# Tuning a nanobody against a bacterial virulence factor domain

The target is a bacterial virulence factor domain-containing protein, possibly just one domain of it. The binder is a 125-residue nanobody, numbered sequentially along its chain.

Target: MLYDRASCNHLNSRDTDLMAEYQILSWHEIPAQIRVKDDEGRVQFELSPRFQEKIDEEAMKRGLAGSDEYLEGWKWGKKVQREGSAKEVAEALRQELEAAFEQ

Starting nanobody: DVQLVESGGGSVQAGGSLRLSCAASGKTSSIKTVGWFRQAPGKEREGVAAGRISGTFTYYADSVKGRFTVSLDNAENTVYLQMNSLKPEDTALYYCAAGDSSYIGQIFLDGSNYWGQGTQVTVSS

Predicted structure:
Amino acid sequence: MLYDRASCNHLNSRDTDLMAEYQILSWHEIPAQIRVKDDEGRVQFELSPRFQEKIDEEAMKRGLAGSDEYLEGWKWGKKVQREGSAKEVAEALRQELEAAFEQ
Amino acid sequence: DVQLVESGGGSVQAGGSLRLSCAASGKTSSIKTVGWFRQAPGKEREGVAAGRISGTFTYYADSVKGRFTVSLDNAENTVYLQMNSLKPEDTALYYCAAGDSSYIGQIFLDGSNYWGQGTQVTVSS
């Protein structure tokens, strides 16, 4: 993971000047991987293995495992802007998505 | 830092067989998924087969299922594609791809994968 951050100053405070853009790779509604970038760097990571296990289970239950229809379920989501550095947004997203898995 | 070299392409009559190889070198310990893709003239590149290095989940395109088989030789860092019962519509430039993600779906959508230069397969009727 490579991340490089420049300092902001005065009117360029973090609250208004640091925005990150993220996308979530999902199979249908089940997230799997996140990528986040800001002006200074990029962060990309996989969610915990239980997400992969759930995707496999759902694909099998729907009869899609090993088929073209299974592949059609994989998509990078829309680009979303979120306040914070790439590192901060990535960690927040990780926590939110891991916690939501139990719901 | 990962290099992939395909080989084994060639010309064959319909009904014949070919075995493609994809040798990986460099920092191969990061590879978790591998796949085979193909591109016919004037068409978009399409996925043919993919799987995890672990071998626990393998995808085959419907058009090749039952005819093509992916296998691995971890000792030689090589992925194979056994192609049987070849048809003229299998004619294409075949590419090997490798990714550092456990999710085989990412290999089809993300441009950050490693790619070989391709090997030509031509199937005549």
């Amino acid at each position: 993971m490579l991340y490089d951050r420049a300092s902001c100053n005065h009117l360029n405070s973090r609250d208004t000047d640091l925005m990150a853009e993220y996308q979530i790779l999902s199979w249908h509604e089940i997230p799997a991987q996140i990528r986040v970038k800001d002006d200074e760097g990029r962060v990309q990571f996989e969610l915990s293995p239980r997400f992969q296990e759930k995707i496999d289970e759902e694909a099998m239950k729907r009869g899609l495992a090993g088929s073209d229809e299974y592949l059609e379920g994989w998509k990078w989501g829309k680009k979303v802007q979120r306040e914070g550095s790439a590192k901060e947004v990535a960690e927040a997203l990780r926590q939110e998505l891991e916690a939501a898995f139990e719901q | 830092d990962v290099q992939l070299v395909e080989s084994g392409g060639g010309s064959v009559q319909a009904g014949g067989s070919l075995r493609l190889s994809c040798a990986a070198s460099g920092k191969t310990s990061s590879i978790k998924t591998v796949g085979w893709f193909r591109q016919a003239p004037g068409k978009e590149r399409e996925g043919v087969a993919a799987g995890r290095i672990s071998g626990t989940f393998t995808y085959y395109a419907d058009s090749v299922k039952g005819r093509f088989t992916v296998s691995l030789d971890n000792a030689e860092n090589t992925v194979y594609l056994q192609m049987n019962s070849l048809k003229p519509e299998d004619t294409a430039l075949y590419y090997c791809a490798a990714g550092d993600s456990s999710y085989i779906g990412q290999i089809f959508l993300d441009g950050s994968n490693y790619w070989g230069q391709g090997t030509q397969v031509t199937v005549s009727s």

The site combines strand residues, including Q33, E46 and W74, with helical residues such as Q52, D56, D68 and L71, and a loop at A65 to S67. The nanobody approaches mainly through CDR2 and CDR3. All structures and swap effects here are inferred from computed models of the interface, not measured. Each round is compared with the baseline, the best design so far.

## Round 1: S102L and I104T

With these CDR3 swaps, predicted binding weakens. In the baseline, S102 hydrogen-bonds to the target's E46, and I104 rests against its Y70. Leucine has no hydroxyl and threonine offers less nonpolar surface, so either could be responsible. The variant cannot be placed reliably, and the baseline stays.

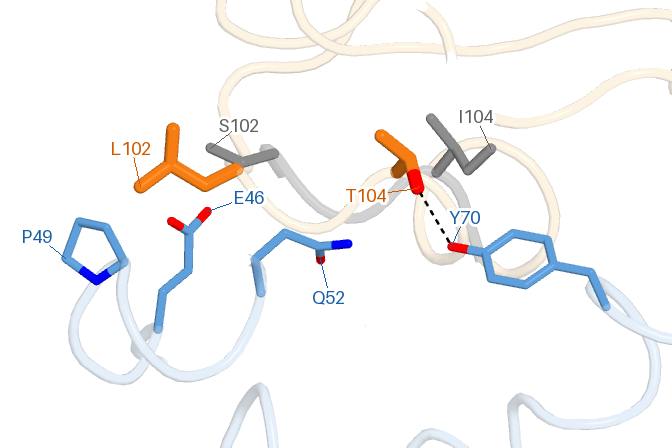
S102L and I104T near the target's E46, Q52 and Y70, with old side chains gray, new ones orange and target residues blue. Dashes in these pictures mark polar contacts in a single prediction; the discussion ignores those that don't recur across predictions.

## Round 2: R52S and Y59R

This CDR2 variant's affinity is estimated to be lower than the baseline's. R52 forms a salt bridge with the target's D56, while Y59 covers its G66, S67 and L71 and hydrogen-bonds to D68. The swaps remove both a charged partner and an aromatic ring, leaving the pose uncertain. Neither is kept.

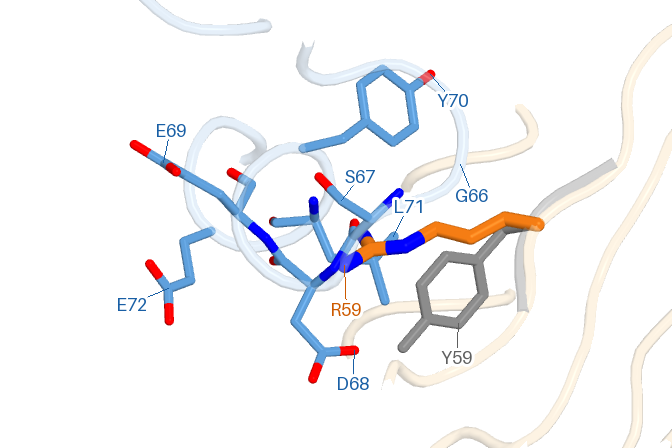
Y59R, laid onto the earlier pose, beside the target's G66, S67, D68 and L71.

## Round 3: D100E and Q106T

These CDR3 swaps are predicted to roughly preserve affinity. D100 has no steady partner, and glutamate only grazes the target's E46. Q106 lies against the target's L25, whereas threonine just brushes L25 and Q33. Elsewhere, the binder's F57 and D110 gain contacts while S101 loses its bond to Q33, perhaps an even trade. The baseline stands.

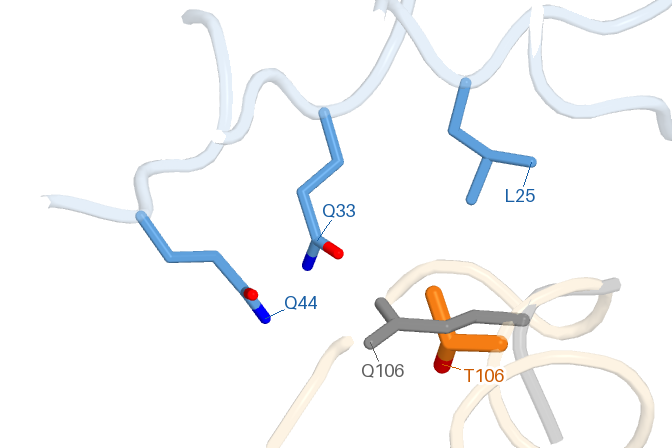
Q106T with the target's L25, Q33 and Q44.

## Round 4: S112D

S112D leaves the modelled binder about as sticky as before. Neither residue at this CDR3 position steadily touches the target, so the new charge has no obvious partner. The binder's S101 again loses its bond to the target's Q33, apparently at little cost. The swap is not kept.

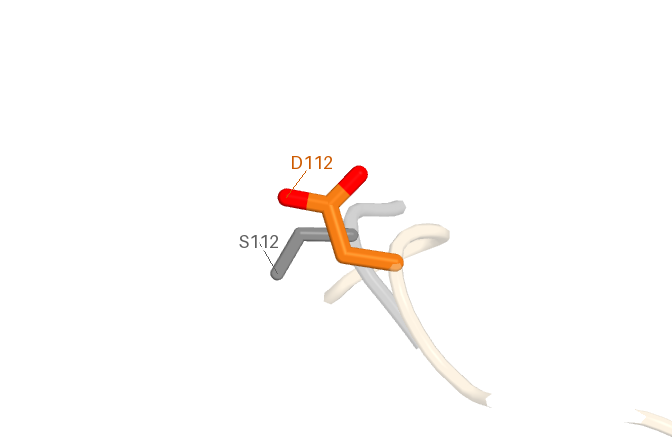
S112D, with no target residue close enough to draw.

## Round 5: G105V

With G105V, predicted binding improves greatly. Glycine in CDR3 hardly reaches the target's W74, but valine sits against the ring, plausibly filling a nonpolar gap and steadying the loop. The binder's S102 also gains a hydrogen bond to the target's Q52, Q106 settles against Q33, and F57 meets D56. This becomes the baseline.

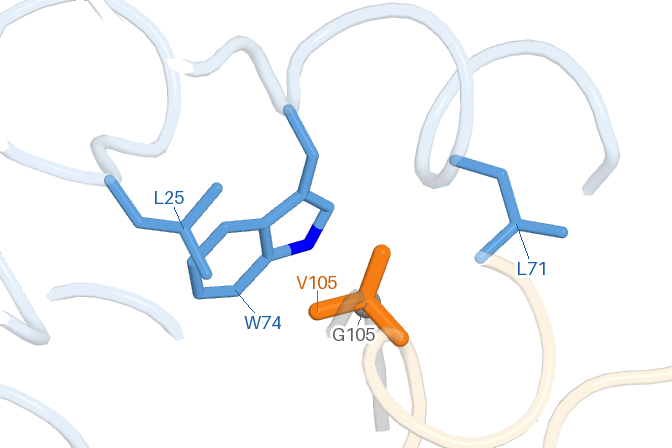
G105V beside the target's L25, L71 and W74.

## Round 6: V105W

The V105W variant's affinity is estimated to be far lower. Valine's contact with the target's W74 gives way to an unresolved pose. The likely reading is that this space takes a small branched side chain but not an indole. Valine stays.

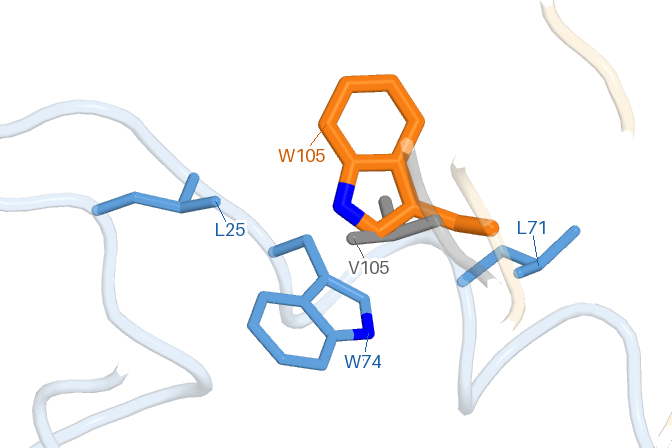
V105W among the target's L25, L71 and W74.

## Round 7: S102G and V105G

This pair is predicted to reduce affinity sharply. It strips away the serine hydroxyl facing the target's E46 and Q52, along with the valine against W74, and no dependable pose remains. Undoing G105V should cost something, and the second glycine may loosen CDR3 further. Both are dropped.

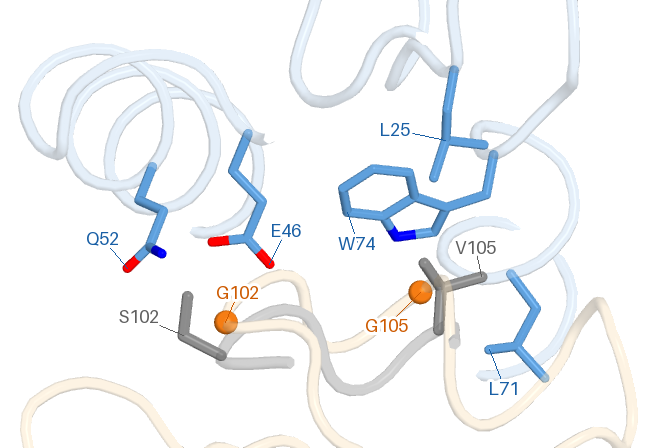
S102G and V105G near the target's E46, Q52 and W74.

## Round 8: Y59F

Y59F makes the modelled binder much less sticky. The ring still covers the target's G66, S67 and L71, but the hydrogen bond to D68 goes, as does the bond from the binder's K65 to the G66 backbone. Since only a hydroxyl is removed, its pairing with the carboxylate looks important. Tyrosine stays.

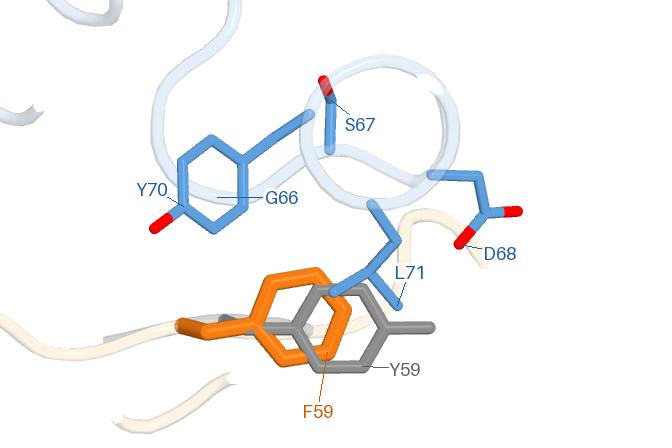
Y59F against the target's G66, S67, D68 and L71.

## Round 9: F57G and S101L

Here predicted binding weakens severely. F57, in CDR2, spans the target's D56, M60, A65 and Y70, while S101, in CDR3, hydrogen-bonds to its Q33 and E46. Glycine removes a broad surface, and leucine puts hydrocarbon beside polar groups. Either might explain why the model cannot settle on a pose. The baseline holds.

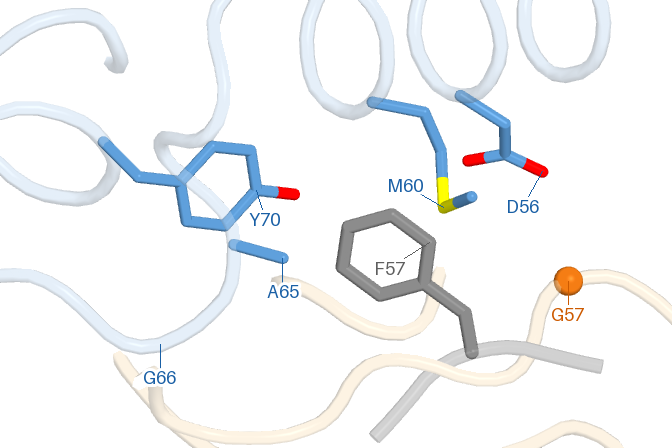
F57G with the target's D56, M60, A65 and Y70.

## Round 10: T33S and Q106N

This variant's affinity is estimated to be far higher. The binder's position 33, in CDR1, has no steady target contact before or after. N106 keeps glutamine's hydrogen bond to the target's Q33 with a shorter side chain. The binder's Y103 gains a backbone hydrogen bond with the target's Q52, though S101 loses its bond to Q33 and S102 its bonds to E46. CDR3 may be reseating, but neither swap can take the credit alone. Both enter the baseline.

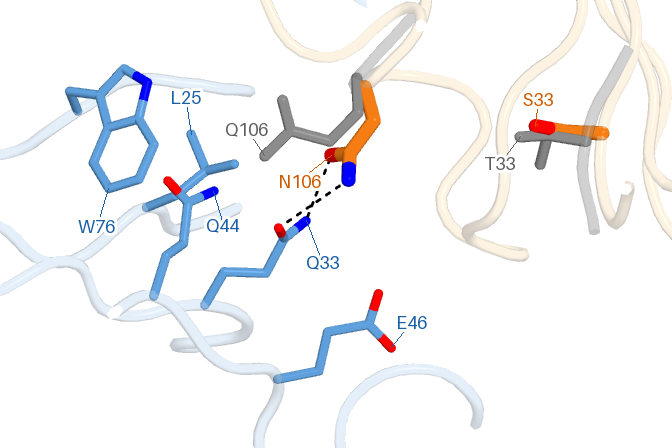
Q106N and T33S, with the target's L25, Q33 and E46.

## Round 11: R52K

R52K is predicted to reduce affinity substantially. Lysine retains the salt bridge to the target's D56 but loses arginine's hydrogen bond and close fit with the target's Q52. The binder's Y59 and Y60 also lose contact with G66, while CDR3 trades some contacts. Charge alone seems insufficient, and the broad guanidinium probably serves both helical residues. Arginine stays.

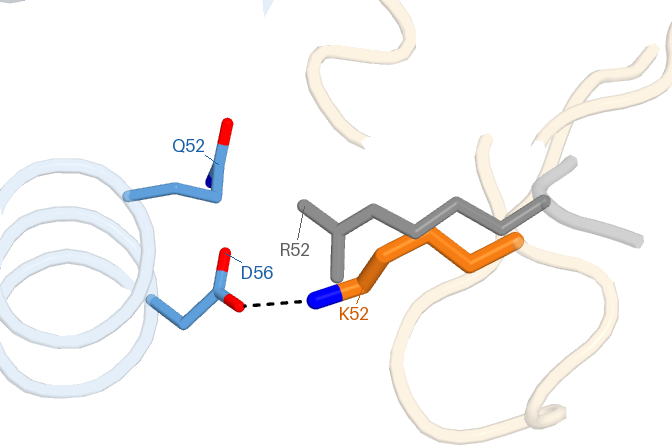
R52K facing the target's Q52 and D56.

## Round 12: R52Q and F108L

These swaps render the modelled binder much less sticky. Glutamine forms no salt bridge with the target's D56 and only skims its Q52. In CDR3, leucine maintains phenylalanine's contact with the target's L71. Given round 11, losing arginine is the likelier cause, although F108L is not tested alone. Neither is kept.

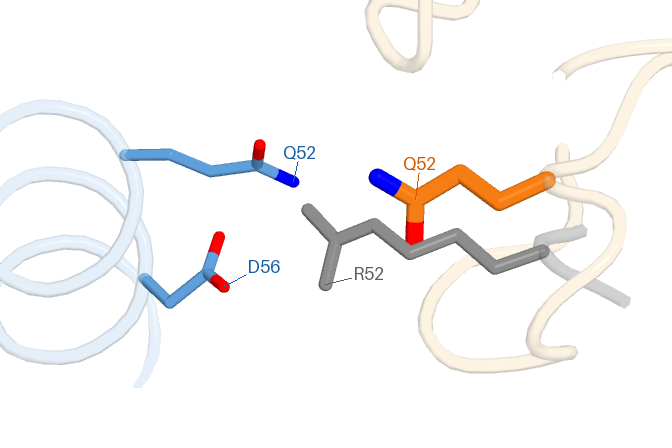
R52Q near the target's Q52 and D56.

## Round 13: N106T and F108K

With this pair, predicted binding weakens markedly. Threonine gives up asparagine's hydrogen bond to the target's Q33, and lysine abandons phenylalanine's contact with L71, a poor neighbour for a charge. Threonine was tolerated in round 3, but with a different baseline and companion swap, so either change could matter here. The baseline remains.

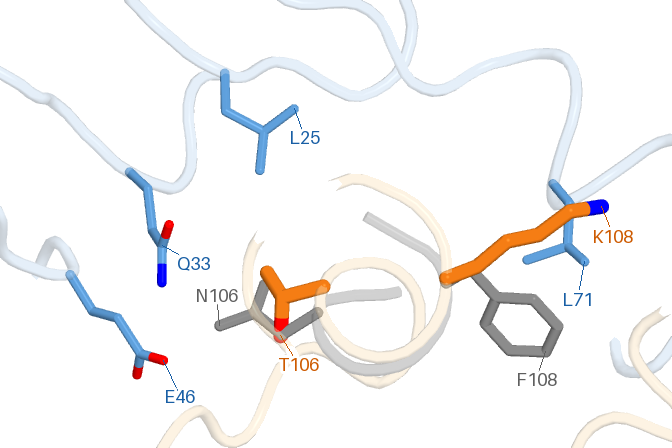
N106T and F108K with the target's L25, Q33 and L71.

## Round 14: T56D and I107L

This variant's affinity is estimated to be higher. Neither the binder's position 56 in CDR2 nor 107 in CDR3 steadily touches the target, before or after. The binder's F57 gains contact with the target's G66, while K65 loses its bond to that backbone. These contacts do not really explain the gain. Both swaps carry forward.

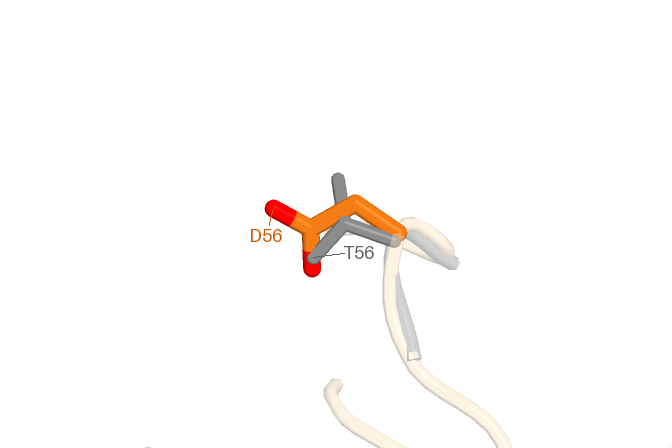
T56D, with no target residue near enough to draw.

## Round 15: F57N and Y59N

These CDR2 swaps are predicted to cut affinity steeply. Together, the rings cover the target's A65 to D68 stretch and reach Y70 and L71. Small amides presumably cannot replace that surface, and the variant has no trustworthy pose. Both aromatics stay.

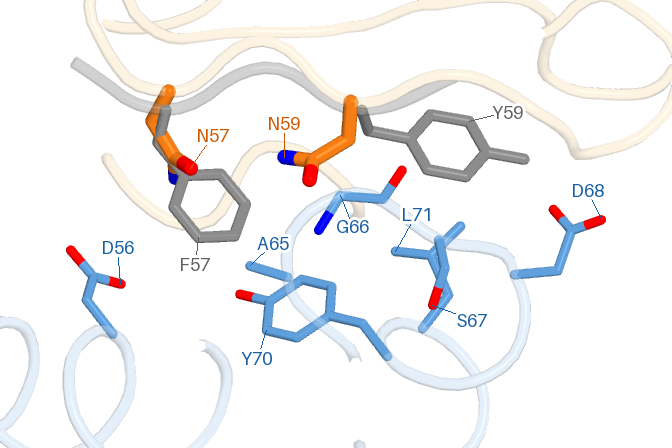
Y59N and F57N, laid onto the earlier pose, along the target's A65 to D68, Y70 and L71.

## Round 16: Y59E and Y103N

The pair makes the modelled binder far less sticky. Y59E puts an acid where tyrosine bonds to the target's acidic D68. Y103N removes the CDR3 ring nestled among the target's A32, Q33, E46, Q52 and W74. With the pose undetermined, repulsion and lost surface are both plausible causes. The baseline is retained.

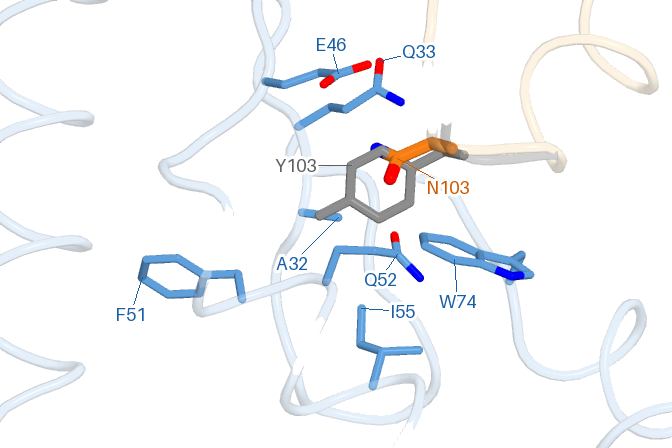
Y103N amid the target's A32, Q33, E46, Q52 and W74.

## Round 17: Y59F and N106H

With these swaps, predicted binding falls substantially. Histidine preserves the hydrogen bond to the target's Q33, but phenylalanine loses hold of its D68, and the binder's F57 and Y60 lose contact with G66. Round 8 suggests Y59F could account for this, leaving histidine's own effect unknown. Neither is adopted.

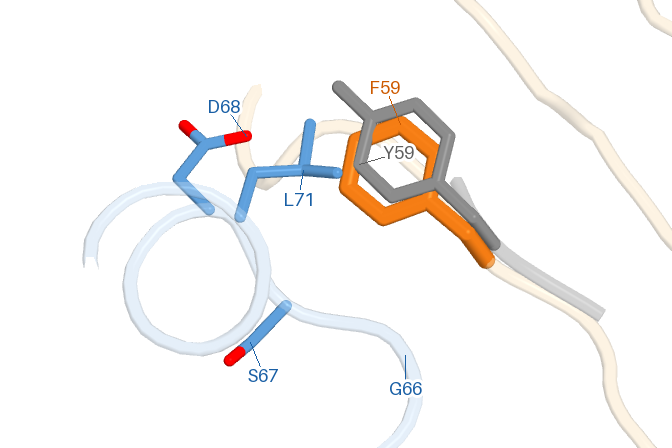
Y59F beside the target's G66, S67, D68 and L71.

## What this target wants from a binder

The best design is the round 14 baseline, carrying T33S, T56D, G105V, Q106N and I107L. Its interface is modelled with confidence, and its predicted binding is far better than the start's.

Final nanobody: DVQLVESGGGSVQAGGSLRLSCAASGKTSSIKSVGWFRQAPGKEREGVAAGRISGDFTYYADSVKGRFTVSLDNAENTVYLQMNSLKPEDTALYYCAAGDSSYIVNLFLDGSNYWGQGTQVTVSS

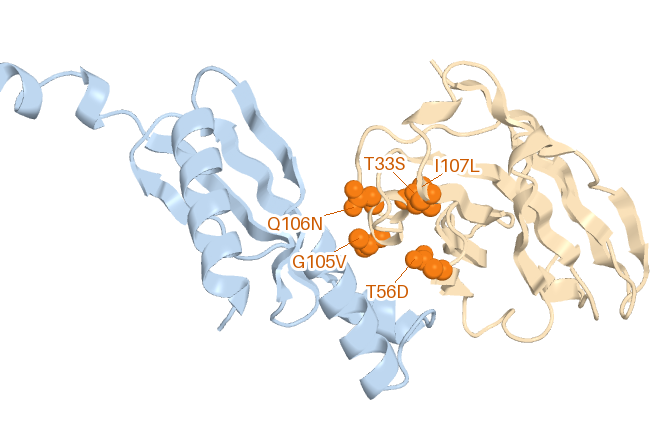
The final complex, with the target pale blue, the binder pale orange and side chains that differ from the start as orange spheres.

Single swaps give the clearest guidance. The predictions favor arginine at binder position 52 to engage the target's Q52 and D56, tyrosine at 59 with its hydroxyl on D68, and a compact nonpolar valine at 105 against W74.

Combined swaps and modelled contacts, more tentatively, favor aromatic rings at binder positions 57 and 103, small polar residues at 101 and 102 near the target's E46 and Q52, asparagine at 106 for Q33, and a hydrophobic side chain at 108 for L71.

The predictions argue against too much or too little bulk at 105, stripping the interface's aromatic rings, and trusting conservative-looking swaps such as R52K and Y59F, which keep the charge or the ring but lose a hydrogen bond.